Side-chain swaps in a minibinder against a DUF3253 protein

The target was a DUF3253 domain-containing protein from Pleosporales.

Target sequence: MSLNENQRSLILNHADRLLSTRAWPKTICPSEIARALSGAELDTLNATTWRDTMDIIRQLLWEKRASGEVEVMQKGEVVTAESLKDIRGPIRVRMAKTQVSQV

Starting binder sequence: SRERLERLLREAERVRKAGSSPKAKREASDRLVKAQLAYVAENPEIDSDKFLIPDDFIGISPETELRIAIRVAREVLAAQ

Predicted structure:
């Protein structure tokens, strides 16, 4: 699935809302972002179900990690992998600590 | 609410016990997890990090998905 800028913003708005409202150091799951999409938002994304959006959401979260906005975690530890493809199993995401201090 | 989550948990248990279709299992799972997420949002004292959110696992079967959703919902209700 390839996204235009409007589609990216649609997903990132949900991601940013969930990340900013989750009390740090607690995390969110990528599926929380996907499940927050409305039927109309799924239509805009050309997705049949929220499940169709999971791969691109994981990619967008990994990009946010690369930019220093978030930390990606597994089993309570920040992942050190260089590539998303090397990650096996469920991930959790939280705002990077430097981003949290603004609130 | 807690009552809605409890109702959907019972519904999911019935769907699983009946040996329902793959589609019915995914739908029951989706309804149950949505109710679980709403319940956790209403009750910030619940430590969401202690519970797996179903369907982060790519490619799991509808039966496994529903089984995990039921287990997690039971754990969330017990967390108080």
């Amino acid at each position: 699935m390839s996204l235009n800028e409007n589609q990216r913003s649609l997903i990132l708005n949900h991601a940013d809302r969930l990340l900013s409202t989750r009390a740090w150091p607690k995390t969110i799951c990528p599926s929380e972002i996907a499940r927050a999409l409305s039927g109309a938002e799924l239509d805009t994304l050309n997705a049949t179900t929220w499940r169709d959006t999971m791969d691109i959401i994981r990619q967008l979260l990994w990009e946010k990690r690369a930019s220093g906005e978030v930390e990606v975690m597994q089993k309570g530890e920040v992942v050190t992998a260089e590539s998303l493809k090397d990650i096996r199993g469920p991930i959790r995401v939280r705002m990077a600590k430097t981003q949290v201090s603004q609130v | 609410s807690r009552e809605r989550l409890e109702r959907l948990l019972r519904e999911a248990e019935r769907v699983r016990k009946a040996g329902s279709s793959p589609k019915a299992k995914r739908e029951a799972s989706d309804r149950l997890v949505k109710a679980q997420l709403a319940y956790v949002a209403e009750n910030p004292e619940i430590d969401s990090d202690k519970f797996l959110i179903p369907d982060d696992f790519i490619g799991i079967s509808p039966e496994t998905e529903l089984r995990i959703a039921i287990r997690v919902a039971r754990e969330v209700l017990a967390a108080q």

Every structure and binding outcome described here was predicted by computer, and none was measured.

The first candidate carried the swaps R26Y, D56Y and I58K. In the starting binder, R26 on helix 2 lay against the like-charged target R51. In the following loop, D56 rested on target P90, and I58 grazed target M54 and D55. Together the swaps were predicted to boost binding, and this candidate became the template, the design on which further swaps were made. Y26 and Y56 kept the same partners, while K58 formed a salt bridge with target D55. Relief of the repulsion near target R51 may have helped, but no swap could be credited alone.

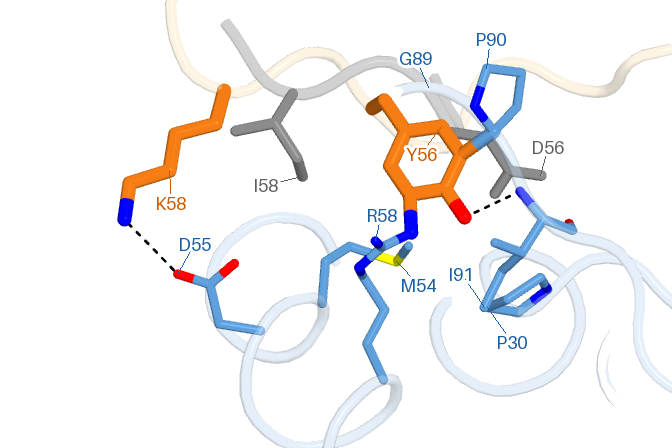
The binder's D56Y and I58K swaps, with old side chains in gray, new ones in orange, and target residues including M54, D55 and P90 in blue. The close-ups each come from a single predicted structure, whose polar contacts are dashed; some don't hold up in repeat predictions, and the text doesn't count them.

The next candidate combined L37A, K58S and E65Q. Binder L37, on helix 2, lay against target E32, while K58 paired with target D55, and E65, on helix 3, with target R51. The predicted effect was strongly negative. No reliable bound arrangement emerged, so new contacts could not be assigned. Removing two salt bridges while shrinking a packing side chain may have cost too much at once.

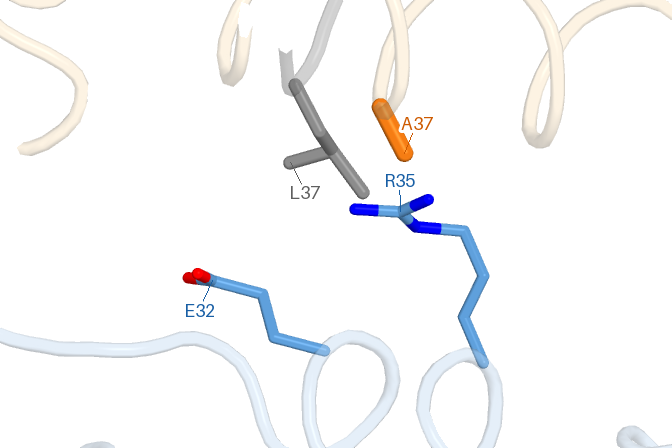
Binder swap L37A beside target E32 and R35.

Y26F, D55G and E65I came next. Binder Y26 and E65 both contacted target R51, and the binder's own D55, in the loop, rested on target C29 and P30. This set was predicted to impair binding severely, and the binder could not be placed with confidence. Glycine may have loosened the loop, and isoleucine could not pair with arginine as glutamate had, but the effects were inseparable.

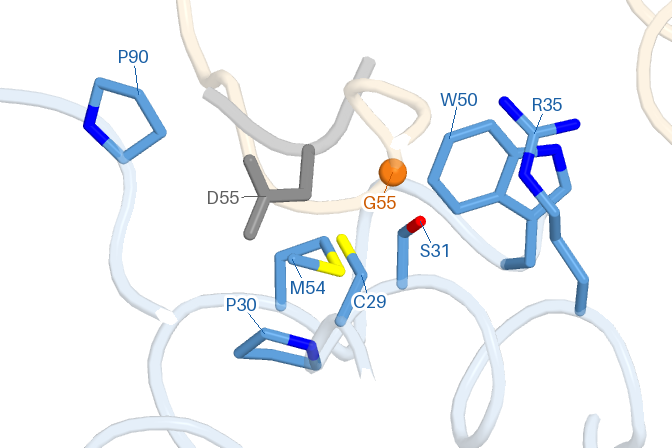
Binder swap D55G, laid onto the template's pose, with target residues including C29, P30 and R35.

V33E altered a helix 2 valine that leaned on target R35. On its own, it was predicted to diminish binding greatly. E33 still packed there and even gained a salt bridge with that arginine, but binder D30 lost its own. The two acids, about one helical turn apart, probably competed for one partner. A new salt bridge is not necessarily a net gain.

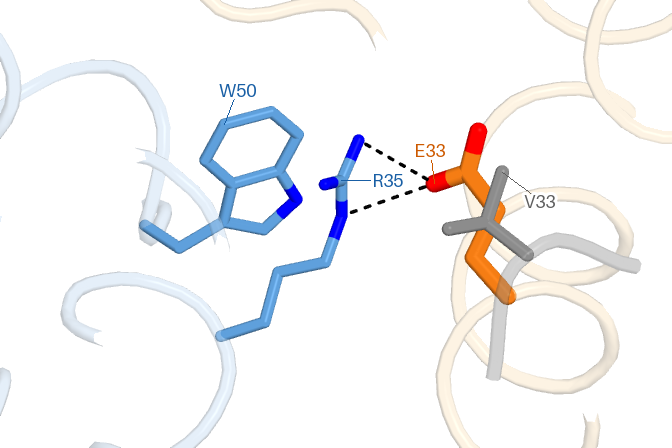
Binder swap V33E with target R35 and W50.

D30W replaced the helix 2 aspartate that bridged target R35 and R51 and hydrogen-bonded to target W50. The predicted effect was large and negative, leaving no dependable model of the complex. A likely reason is that the bulky tryptophan fitted poorly among three large side chains while offering the arginines no opposite charge.

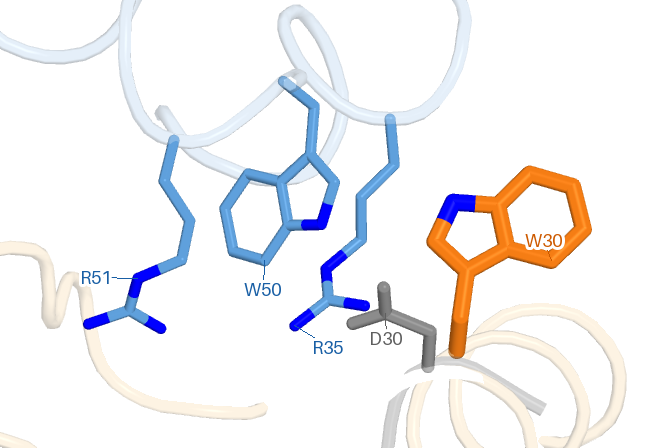
Binder swap D30W among target R35, W50 and R51.

Another candidate joined Y26W, I46N and K58S. Binder Y26 lay on target R51, loop residue I46 brushed target K26, and K58 paired with target D55. These swaps were predicted to impair binding. W26 kept its partner, but N46 and S58 had no lasting contacts. Binder L37 also left target E32, and binder P44 lost its backbone hydrogen bond to target K26, suggesting a disturbance beyond the swapped sites.

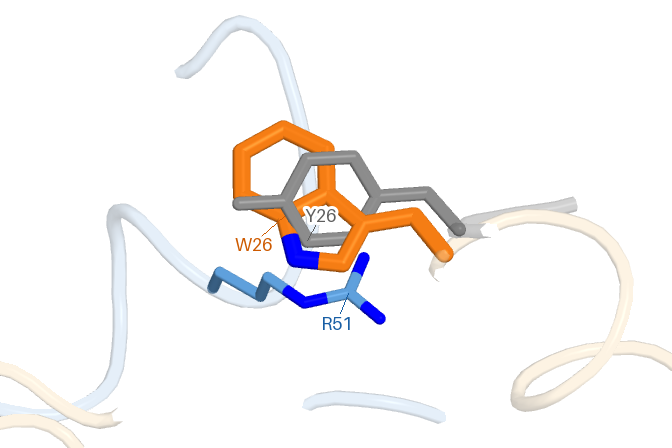
Binder swap Y26W next to target R51.

P44L changed that loop proline, whose backbone bonded to target K26 in the template. Its predicted effect was negative. L44 only skimmed the lysine, and binder D55 came away from target C29. Proline restricts the backbone, so it may have held the loop in a shape suited to the hydrogen bond.

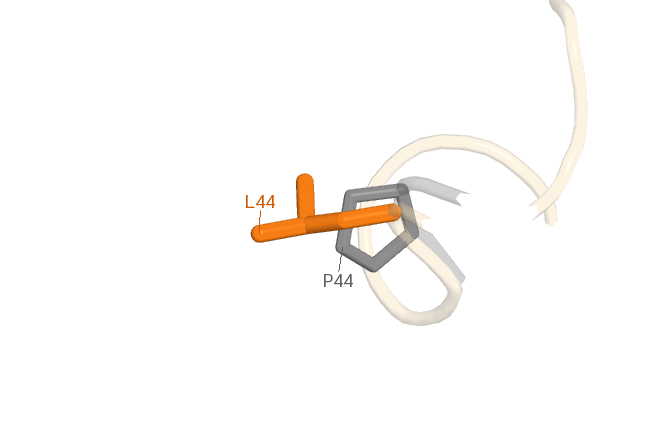
Binder swap P44L, with no target residue near enough to be drawn.

D55Q replaced the binder's loop aspartate that sat against target C29 and P30. This swap was predicted to improve binding, and it was carried forward in the new template. Q55 rested on target P90 instead. Nearby, binder I53 gained a backbone hydrogen bond to target R92, and binder P54 settled against target C29 and E32. The longer, neutral side chain apparently let the loop sit differently, so much of the benefit may have come through its neighbours.

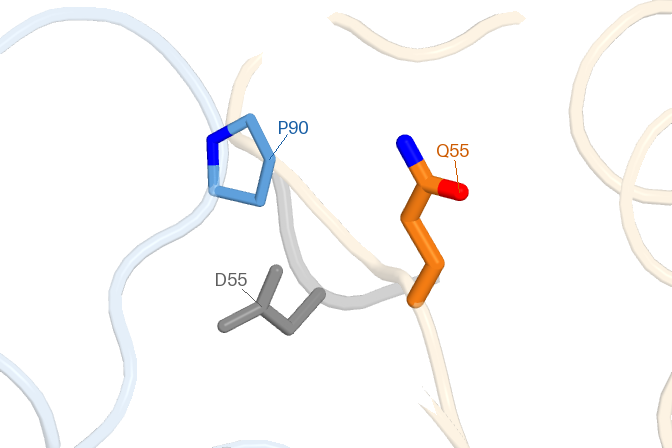
Binder swap D55Q beside target P90, with the earlier binder laid onto the new pose.

P54L then changed the binder proline that touched target C29 and E32 and bonded through its backbone to target R92. Leucine here was predicted to diminish binding. It kept the hydrogen bond and lay against target E32 and R92, but no longer C29. Binder I46 gained a backbone bond to target K26, yet I53 lost its bond to target R92, and binder D49 and F57 stopped packing against target T27 and G89, respectively. Proline's rigidity probably helped organize this stretch too.

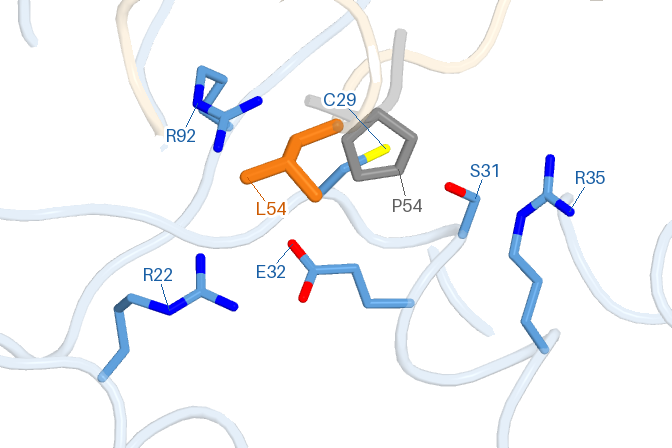
Binder swap P54L with target residues including C29, E32 and R92.

I53T, F57Y and K58D all fell in the binder's loop. I53 had its backbone bond to target R92, F57 covered target G89 and P90, and K58 paired with target D55. The predicted effect of the trio was negative. T53 hardly reached the arginine, and Y57 and D58 held no steady contacts, although binder D49 gained packing with target K26 and Y56 with target R51. Added polarity at two hydrophobic positions, or an acid facing an acid, could have been responsible.

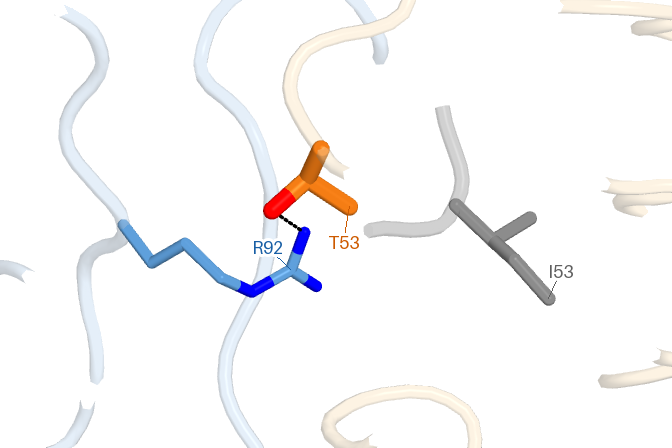
Binder swap I53T near target R92, with the earlier binder laid onto the new pose.

The following candidate carried V33Q, L37Y and P54E. Binder V33 had touched target R35, L37 target E32, and P54 target C29, E32 and R92. The combination was predicted to impair binding markedly. Q33 added a hydrogen bond to its arginine and Y37 kept its partner, but E54 retained only target C29. Binder L52 replaced I53 in bonding to target R92, while Y56 lost target S31 and gained target R51. Losing the proline may have reshaped the loop, though the more polar helix face could also have contributed.

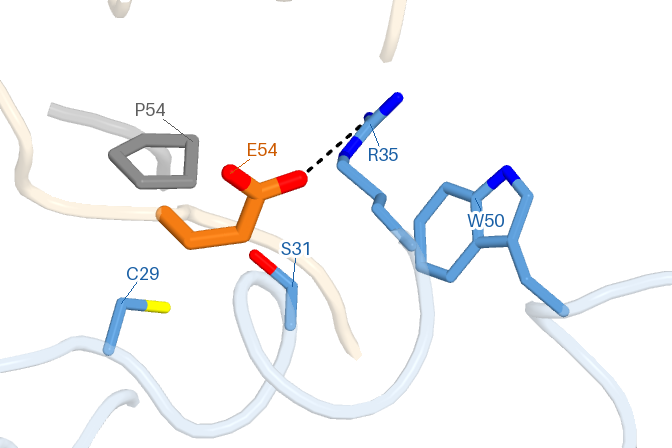
Binder swap P54E with target C29, S31, R35 and W50, the earlier binder laid onto the new pose.

L37F, L52I and E65D each kept a residue's chemical class. Binder L37 lay on target E32, loop residue L52 grazed target R92, and E65 paired with target R51. The predicted effect was strongly negative. The binder shifted, with F37 touching target E32 and R35, I52 brushing target P90, and D65 keeping the salt bridge. Binder K34 and I46 gained contacts, but D30 lost target R51, I53 lost its bond to target R92, and P54 left target C29. A larger ring or a shorter acid may have pulled the interface out of register.

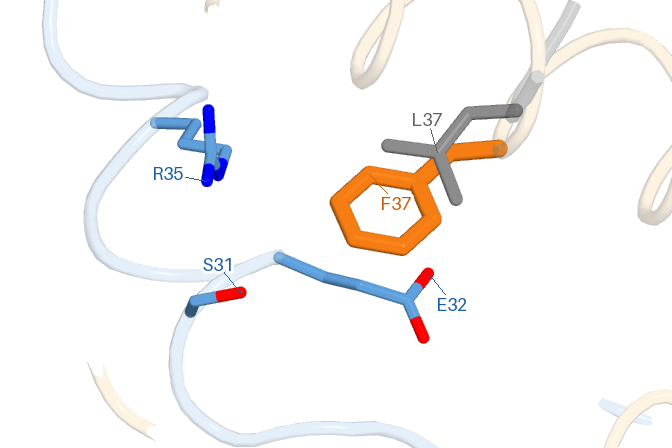
Binder swap L37F with target S31, E32 and R35.

I46A trimmed a loop residue that made only glancing contact with target K26. It was predicted to diminish binding. A46 had no persistent contact, while binder D47 gained a backbone hydrogen bond to that lysine. These contacts did not explain the result.

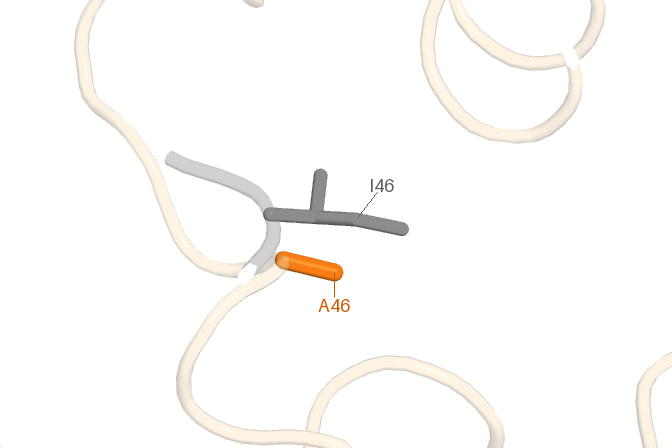
Binder swap I46A, with no target residue close enough to show.

P44I, Y56I and E65K were tried together. Binder P44 bonded to target K26, Y56 by now nestled against target S31, W50 and M54, and E65 paired with target R51. The swaps were predicted to impair binding heavily, and no trustworthy pose was found. Placing lysine opposite arginine was one plausible cause, alongside the loss of the proline and the aromatic ring.

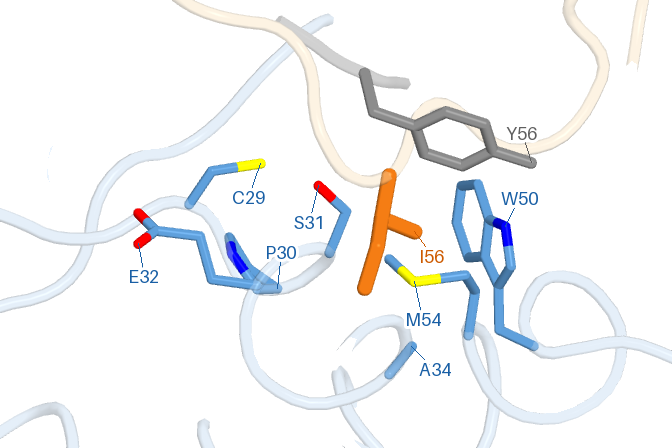
Binder swap Y56I, laid onto the template's pose, with target residues including S31, W50 and M54.

K58V exchanged the binder lysine that paired with target D55. The predicted effect was essentially neutral, and the template kept K58. V58 packed against target M54, and binder D49 gained contact with target K26. Hydrophobic packing seemingly made up for the salt bridge, which suggested that this charge pair was replaceable.

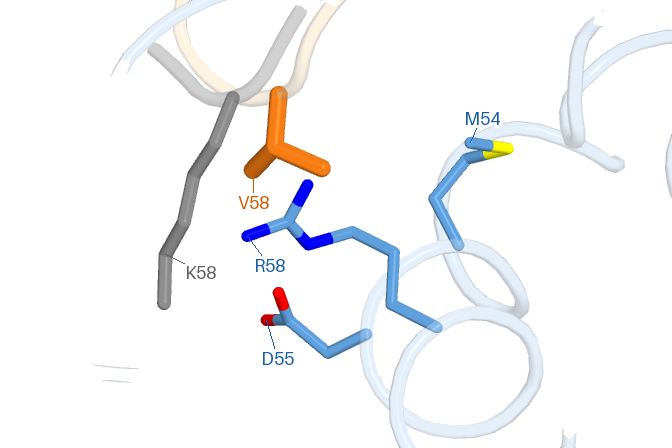
Binder swap K58V near target M54, D55 and R58.

Y26D, D30A and L52K formed another candidate. Binder Y26 rested on target R51, D30 engaged target R35, W50 and R51, and L52 lightly touched target R92. They were predicted to leave binding about unchanged and were not carried forward. D26 formed a salt bridge with target R51, while A30 only grazed target R35 and K52 target R92. Binder D49 gained target K26, and F57 lost target G89. The new aspartate may have partly stood in for D30, with alanine avoiding the crowding suspected for tryptophan.

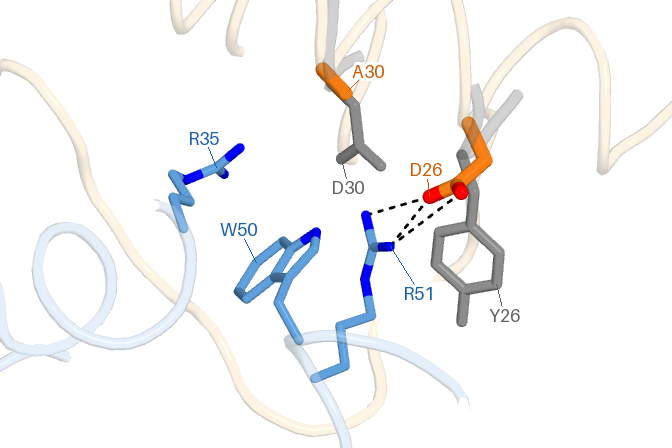
Binder swaps D30A and Y26D with target R35, W50 and R51.

Y56D, F57Y and P62A were also combined. Binder Y56 lay against target S31, W50 and M54, and F57 against target G89 and P90, while P62 on helix 3 had no regular partner. The predicted effect was negative. None of the new residues held a contact. Binder I53 traded its bond to target R92 for packing against target C29 and E32, P54 left target C29, and D49 moved its packing from target T27 to K26. Lost aromatic packing was the likeliest explanation, although no swap was isolated.

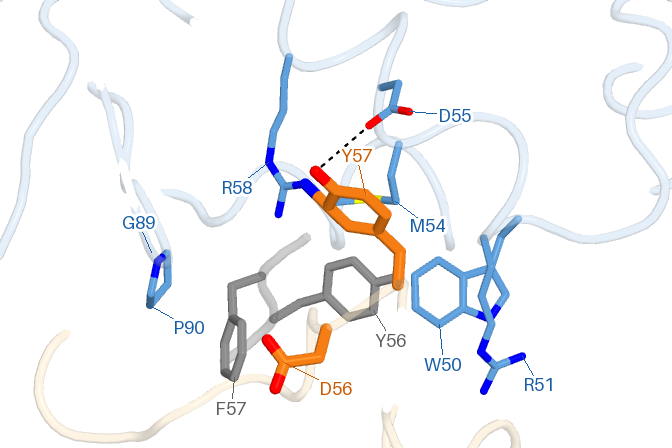
Binder swaps Y56D and F57Y with target residues including W50, M54, G89 and P90.

The best design overall was the template carrying R26Y, D55Q, D56Y and I58K. Together these swaps were predicted to improve binding greatly over the start, and the interface was modelled with confidence.

Final binder sequence: SRERLERLLREAERVRKAGSSPKAKYEASDRLVKAQLAYVAENPEIDSDKFLIPQYFKGISPETELRIAIRVAREVLAAQ

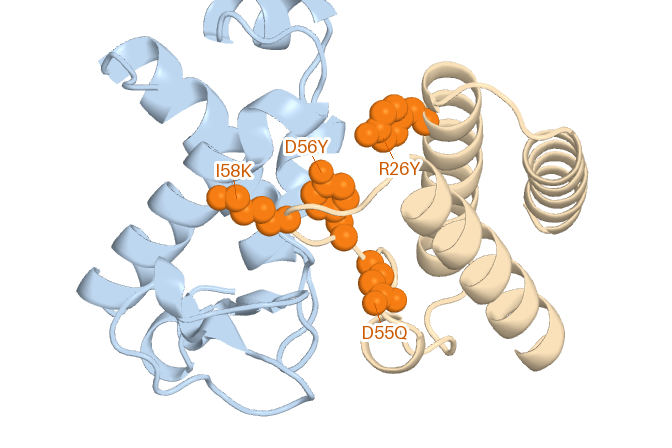
The whole final complex, with the target in pale blue, the binder in pale orange, and side chains that differ from the start as orange spheres.

On the binder's helices, the predictions favored acids facing target R35 and R51, supplied by D30 and E65, with tyrosine at 26. An acid at 26 was tolerated alongside alanine at 30. They also favored modest hydrophobic side chains, V33 against target R35 and L37 against target E32. Every candidate that altered L37 or E65 had a strongly negative predicted effect, though neither position was changed alone.

In the binder's loop, the predictions favored prolines at 44 and 54, isoleucine at 46, and glutamine over aspartate at 55. The preferred arrangement had D49 bonded to target T27 and R92, and the backbone of I53 and P54 holding the same arginine. Aromatic Y56 covered target S31, W50 and M54, and F57 covered target G89 and P90. Position 58 accepted either lysine for target D55 or valine for target M54. The predictions argued against a bulky residue at 30, a competing acid at 33, and swaps that removed the loop's prolines or its aromatic packing.